# Designing a minibinder against PTS fructose transporter subunit IIA

The target is PTS fructose transporter subunit IIA from Peptoniphilaceae.

Target sequence: MAIITENGILLNQKFSNKKEVLRKLSELSVELGISSSKNEVFKSYVDRENEGLTGMMNNFAIPHAKSSSVKTAQILFIRNENDIEDWETLDESKVNLIISLLIPEDNNEEHLKLLANISRKLMNEENIEILKNAKTKDEILKLLSII

Starting binder sequence: SKTEEVVEKLKEALDTVNVDPSLRAGVDVLLDEAKEAHRAGPSRRAVLMAMAIIISLVFDILREHGAEEALEKYPSKDLFKEAEQQ

A model of the two together, with the target as the first chain:
Amino acid sequence: MAIITENGILLNQKFSNKKEVLRKLSELSVELGISSSKNEVFKSYVDRENEGLTGMMNNFAIPHAKSSSVKTAQILFIRNENDIEDWETLDESKVNLIISLLIPEDNNEEHLKLLANISRKLMNEENIEILKNAKTKDEILKLLSII
Amino acid sequence: SKTEEVVEKLKEALDTVNVDPSLRAGVDVLLDEAKEAHRAGPSRRAVLMAMAIIISLVFDILREHGAEEALEKYPSKDLFKEAEQQ
């Protein structure tokens, strides 16, 4: 299974708050066959939010769920039209771009490798601009598929 | 620089735990790439974005090894602000 699929990319969304986004990500993970239980995935997202910030900078957040309910490592992406005001970030920017990680419970190394690869990709300003401005899912898919 | 100081703090914290060698090597490459990007003059915004993710990554590693106290005096937001000050 590819690390990200077209159906895991949601553009032009209008979520109002962090909890709505995490709930949608959990539901989508089951709909796409990545996860077996949306409630366990949601709890894992929330638990990670309670451990430390997932809001980064430049309007990005990287929430992650590590759960026995997750069958394979996957990335989901959401671009929201409006800012999500209750998602705290390191630079106080407002979140509207979400790169979500879904990681099997026993796969600590894959979790860390995905974050490392995302970090390396986002050191390139052109990649940041693609995620913010791409008009098609295909542009985002090509960028994130080679993580 | 402040970015280089933050990179060194993160490396020192990682030295307190027995991370899988291939994972540690990958993290070290990222930390060194962030240092080199800062020196070479690519977009400061892109370098800081990478630093934010790397800081989050290191805290996750320390947490999974029961060693969060290695950076206890430096919450992730403070380390990011330090790197941002440049």
């Amino acid at each position: 299974m590819a690390i990200i699929t077209e159906n895991g990319i949601l553009l032009n969304q209008k979520f109002s708050n962090k909890k709505e986004v995490l709930r949608k990500l959990s539901e989508l993970s089951v709909e796409l066959g990545i996860s077996s239980s949306k409630n366990e995935v949601f709890k894992s997202y929330v638990d990670r939010e309670n451990e430390g910030l997932t809001g980064m900078m430049n309007n990005f957040a990287i929430p992650h769920a590590k759960s026995s309910s997750v069958k394979t490592a996957q990335i989901l992406f959401i671009r929201n039209e409006n800012d999500i005001e209750d998602w705290e970030t390191l630079d106080e920017s407002k979140v509207n771009l979400i790169i979500s990680l879904l990681i099997p419970e026993d796969n600590n190394e894959e979790h860390l490798k995905l974050l490392a690869n995302i970090s390396r990709k986002l050191m390139n300003e052109e990649n940041i601009e693609i995620l913010k401005n791409a008009k098609t899912k295909d542009e985002i898919l090509k960028l994130l598929s080679i993580i | 620089s402040k970015t280089e100081e933050v990179v060194e703090k993160l490396k020192e914290a990682l030295d307190t735990v027995n991370v899988d060698p291939s994972l540690r090597a990958g993290v070290d490459v990222l930390l060194d790439e962030a240092k080199e990007a800062h020196r070479a003059g690519p977009s400061r915004r892109a370098v800081l974005m990478a630093m934010a993710i790397i800081i989050s990554l290191v805290f996750d590693i320390l947490r999974e090894h029961g060693a969060e106290e290695a950076l206890e005096k430096y919450p992730s937001k403070d380390l990011f602000k330090e790197a941002e000050q440049q």

Every structure and outcome described here is computed, and none comes from a measurement.

## 1. Variant I53M, K77R

The starting binder, which serves as the first reference, receives I53M in helix 3 and K77R in helix 5. Predicted binding is about the same, so neither edit is kept. Met53 retains most of isoleucine's largely hydrophobic site, including target Met56, Ile62, Ile118 and Leu122, but loses Leu115. Arg77 preserves the salt bridge to target Glu88 while giving up Leu90. Both edits conserve side-chain character, which may explain the tolerance.

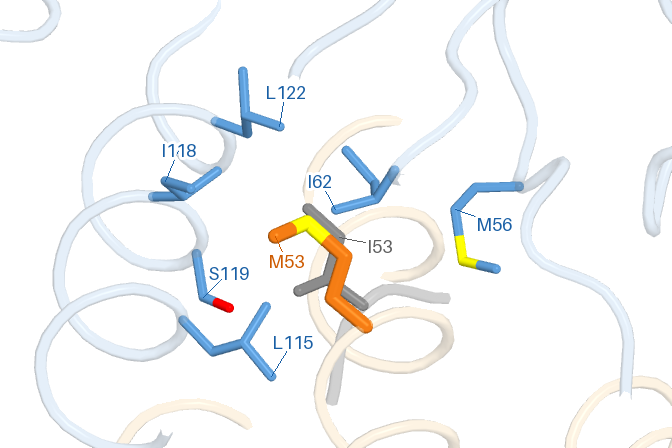
I53M among target Met56, Ile62, Leu115, Ile118, Ser119 and Leu122, with the old side chain gray, the new one orange and target residues blue. Throughout, dashed lines are the polar contacts of just the one model drawn; the discussion ignores those that don't recur across predictions.

## 2. Variant L48F, K77L

Combining L48F in helix 3 with K77L is predicted to destabilize the complex, and the reference stands. Phe48 rests against target Met57, as leucine does. Leu77, however, cannot form the salt bridge to target Glu88 and only grazes Leu90. The missing charge pair is a plausible cause, although the larger ring at position 48 may contribute.

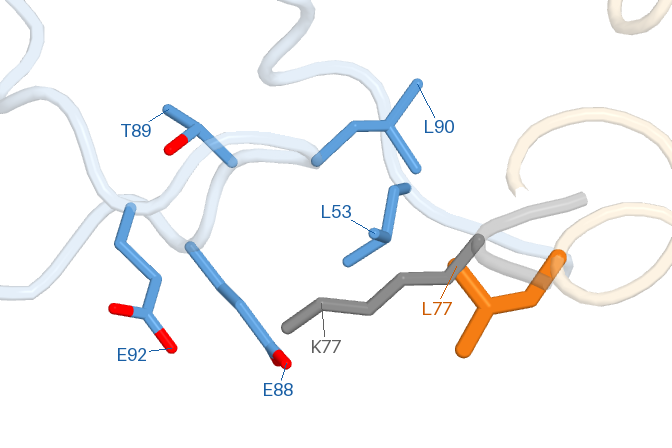
K77L with target Leu53, Glu88, Leu90 and Glu92.

## 3. Variant F80K

With F80K in helix 5, the modelled interaction gets weaker, and the edit is dropped. Phe80 lies against target Met57, Leu90 and Asp91, whereas lysine merely brushes Leu90 and Glu92. Binder Lys77 also loses its hold on target Glu88 and Leu90. Despite the nearby acidic residues, this patch seems to favor a broad nonpolar side chain over another positive charge.

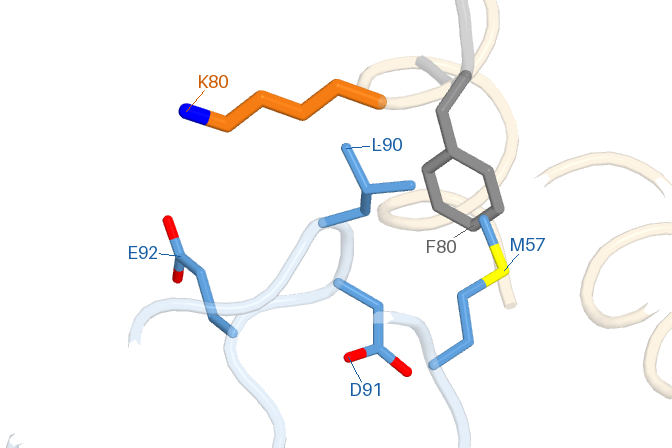
F80K beside target Met57, Leu90, Asp91 and Glu92.

## 4. Variant S76H

The helix 5 edit S76H performs on a par with the reference in silico and is not retained. Histidine turns serine's marginal contact with target Leu90 into a fuller one, and binder Lys81 gains a hydrogen bond to that leucine's backbone. Binder Phe80 meanwhile loses target Asp91, so the changes may offset one another.

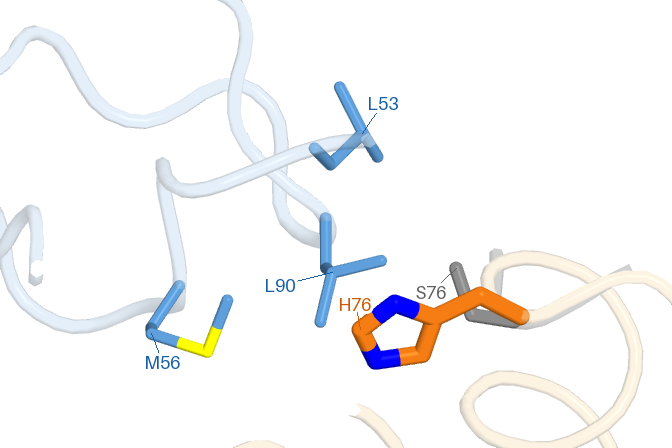
S76H near target Leu53, Met56 and Leu90.

## 5. Variant L57I

L57I in helix 3 leaves predicted stability essentially unchanged, so Leu57 stays. Isoleucine still meets target Leu112 and Leu115, though no longer Ala116, and binder Val27 gains contact with target Leu112. Either isomer appears able to cover this hydrophobic stretch of target helix.

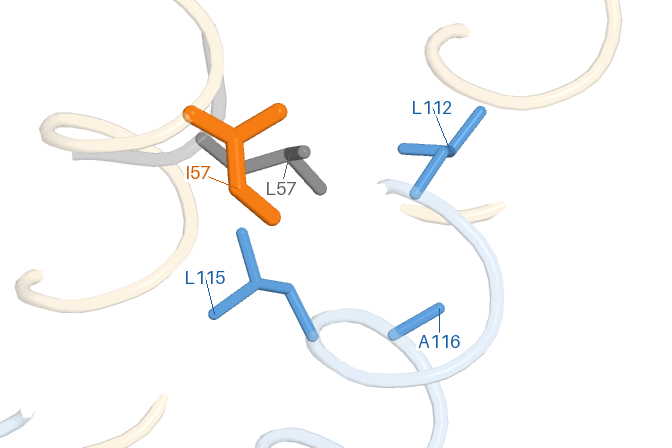
L57I against target Leu112, Leu115 and Ala116.

## 6. Variant A34S, L48V

A34S in helix 2 together with L48V gives a predicted loss, and both are discarded. Position 34 remains at the fringe of target Met123, and Val48 still touches target Met57. Binder Ile53 loses target Ile118, but the contacts offer no clear explanation. Serine and valine both favor helices less than the residues they replace, so either could be responsible.

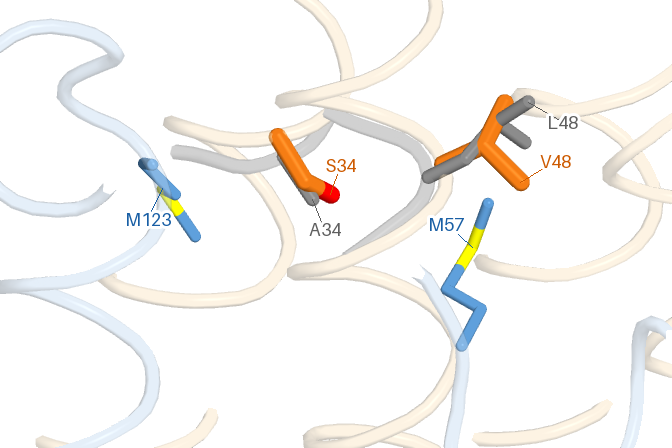
L48V and A34S with target Met57 and Met123.

## 7. Variant A46G

A46G, early in helix 3, is predicted to stabilize the complex, and this variant becomes the reference. Ala46 sits against target Met123 and Glu125, while glycine only skims Leu122, Met123 and Ile128. Binder Arg45 now leans on target Glu125 and gives up its hydrogen bond to Asn58, and binder Lys77 gains a salt bridge to target Glu92. Glycine usually costs helix stability, but removing the methyl group may let this end of the helix settle more comfortably on the target.

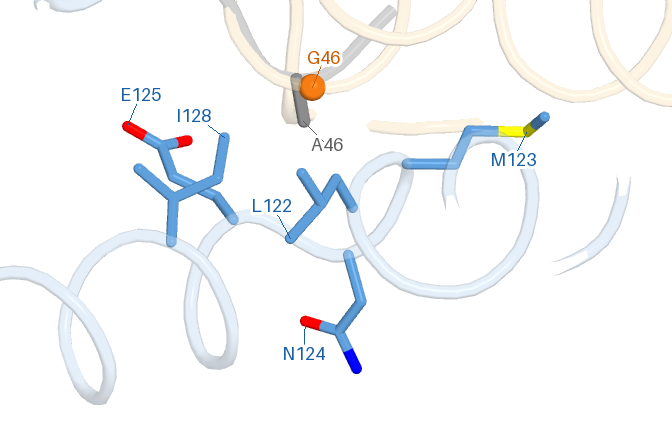
A46G near target Leu122, Met123, Glu125 and Ile128.

## 8. Variant I61T

Adding I61T in helix 3 makes no appreciable predicted difference, and the edit is set aside. Although Ile61 touches target Leu112 in the starting design, it has no consistent partner in the current reference, and threonine finds none either. The bridge from binder Lys77 to target Glu92 disappears, suggesting that this pairing matters little.

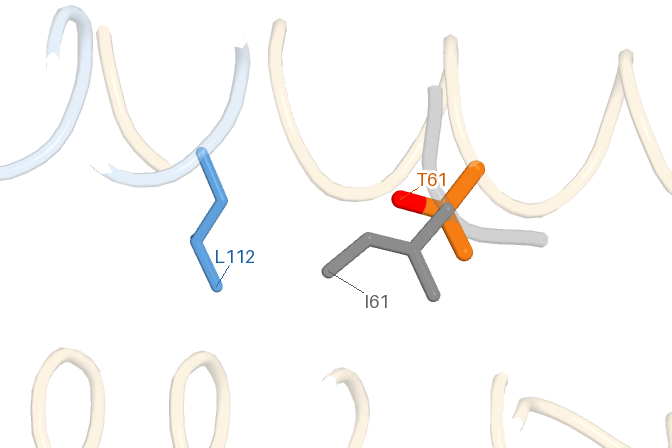
I61T near target Leu112.

## 9. Variant L30Y

L30Y in helix 2 roughly matches the reference in silico and is not carried forward. Leucine contacts target Ala116; tyrosine also reaches Leu112 and Ser119, forming a hydrogen bond with the serine. Elsewhere, binder Arg45 loses a salt bridge to target Glu129, and binder Ile53 loses target Ile118. A wider footprint at one position need not improve the whole interface.

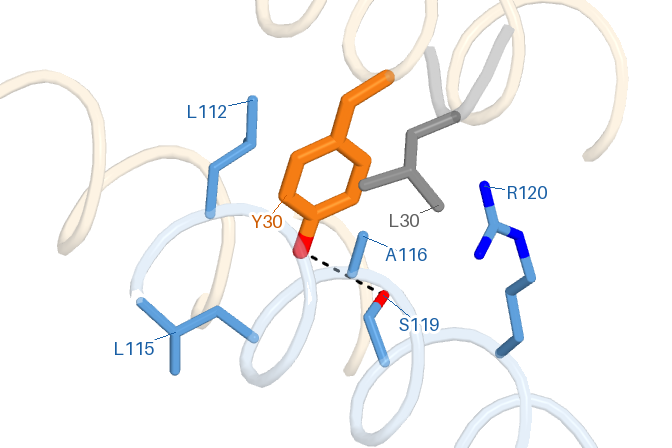
L30Y alongside target Leu112, Ala116, Ser119 and Arg120.

## 10. Variant S43P

The modelled interaction holds steady with S43P, in the loop before helix 3, so the reference is unchanged. Proline lacks the hydroxyl through which Ser43 hydrogen-bonds to target Glu125, and binder Arg45 loses its salt bridge to the same glutamate. New hydrogen bonds from the backbone of binder Arg45 and Gly46 to target Glu125 may compensate.

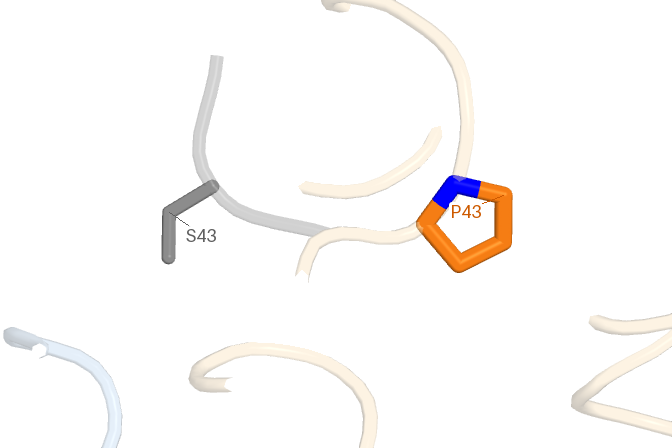
S43P with the old binder laid onto the new pose and no target residue close enough to draw.

## 11. Variant R63I

The variant carrying R63I in helix 3 outperforms the reference in silico and replaces it. Arg63 forms a salt bridge with target Glu51 and a hydrogen bond to its backbone, but also lies near the positive charge of target Arg48. Isoleucine keeps only the packing against Glu51, and binder Asp60 now fits against target His64. Relief of charge repulsion plausibly outweighs the lost polar bonds.

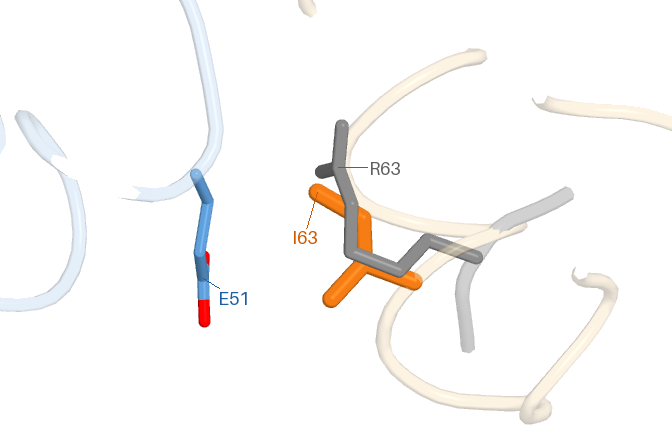
R63I beside target Glu51.

## 12. Variant I53F

I53F underperforms in silico, so Ile53 remains. Phenylalanine keeps target Ile62, Ile118, Ser119 and Leu122 and exchanges Leu115 for Met56, while binder Lys81 loses a hydrogen bond to the backbone of target Leu90. Methionine in variant 1 has the same partners as phenylalanine without a net penalty, so the difficulty may be fitting a rigid ring into the site.

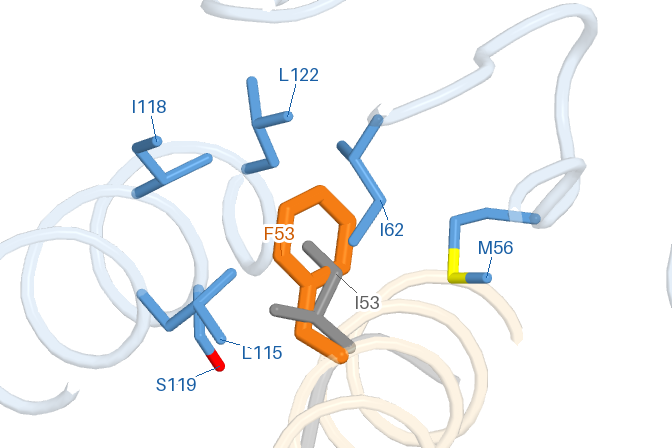
I53F among target Met56, Ile62, Leu115, Ile118, Ser119 and Leu122.

## 13. Variant V29E, S56L

Pairing V29E in helix 2 with S56L in helix 3 brings a predicted gain, and both enter the reference. Ser56 touches target Met56 and hydrogen-bonds to Arg48. Leucine gives up that bond but spans target Met56, Ile62 and His64. Val29 scarcely reaches target Arg120, and Glu29 has no lasting target contact. Better nonpolar burial by Leu56 is the likelier explanation, although neither edit is tested alone.

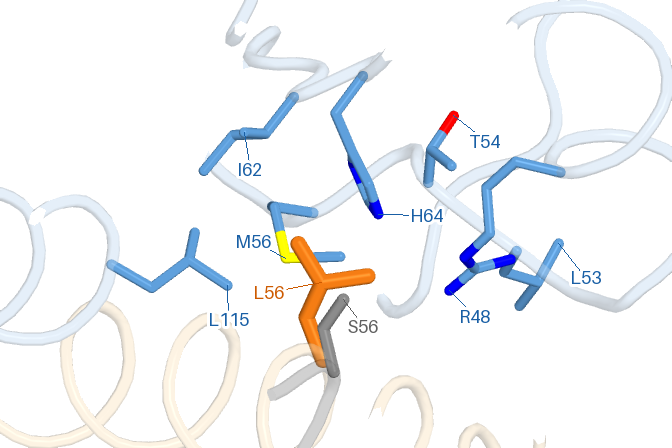
S56L with target Arg48, Met56, Ile62 and His64.

## 14. Variant S43N

The loop edit S43N yields neither a predicted gain nor a loss, and serine is retained. Asparagine makes no steady contact, so target Glu125 loses both the hydrogen bond from binder Ser43 and the salt bridge from binder Arg45. Together with the proline result, this suggests that those links are dispensable, even without new backbone bonds.

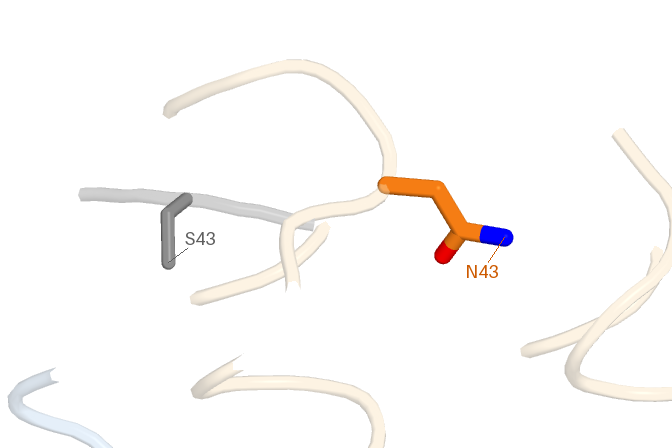
S43N with the old binder superimposed on the new pose and no target residue near enough to show.

## 15. Variant A50F, E64D

A50F and E64D, both in helix 3, leave the modelled interaction about as strong as before and are not adopted. Ala50 touches target Met123 and makes a backbone hydrogen bond to Ser119; phenylalanine lacks that bond but covers Ser119, Arg120 and Met123. Asp64 preserves the salt bridge to target Lys66. Binder Met49 and Ala52 lose target Ile128 and Met56, respectively, perhaps cancelling any benefit from the ring.

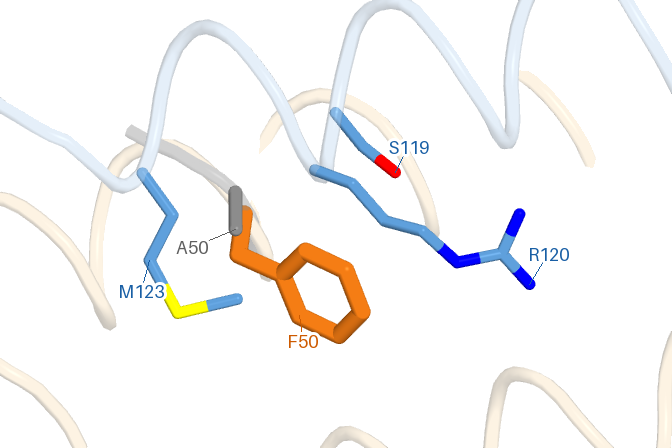
A50F against target Ser119, Arg120 and Met123.

## 16. Variant V47I

V47I in helix 3 is neutral in silico, and the reference stands. Both side chains make only glancing contact with target Met123, so the extra carbon probably buries little additional surface.

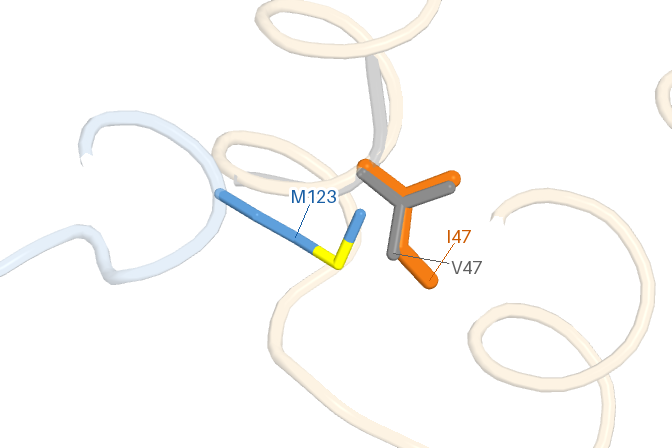
V47I near target Met123.

## What the predictions favor

The best design is variant 13, which carries V29E, A46G, S56L and R63I. It far outperforms the starting binder in silico, and its interface is predicted with confidence.

Final binder sequence: SKTEEVVEKLKEALDTVNVDPSLRAGVDELLDEAKEAHRAGPSRRGVLMAMAIIILLVFDILIEHGAEEALEKYPSKDLFKEAEQQ

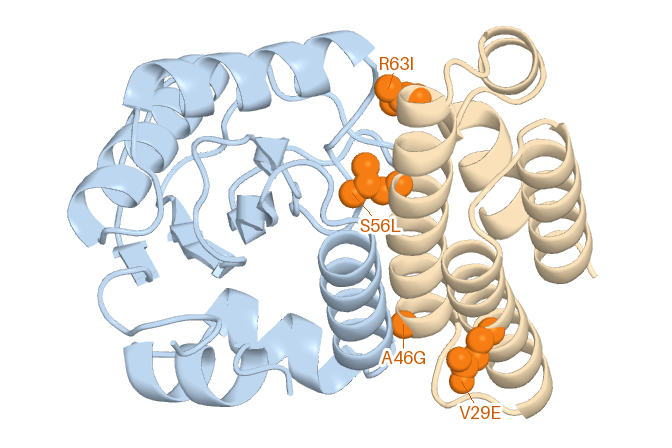
The final complex, with the target pale blue, the binder pale orange and side chains that differ from the start as orange spheres.

The predictions favor a largely nonpolar face on binder helix 3. Its Leu48, Met49, Ile53, Leu56 and Leu57 cover a target surface that includes Met56, Met57, Ile62, Leu112, Leu115, Ile118 and Leu122. On that helix, glycine is preferred to alanine at 46 and isoleucine to arginine at 63, while leucine at 56 is favored when introduced with Glu29. In helix 5, aromatic Phe80 extends the nonpolar face to target Leu90.

Complementary charges border this core: binder Glu33, Asp60, Glu64 and Lys77 pair with target Arg120, Arg48, Lys66 and Glu88, respectively. Binder positions 30, 43, 47, 61 and 76 tolerate the replacements tried without benefiting from them.

The predictions argue against phenylalanine at binder position 53, lysine at 80 and, by inference, a positive charge near target Arg48. The pairs L48F with K77L and A34S with L48V are also disfavored, although neither penalty can be assigned to a single edit.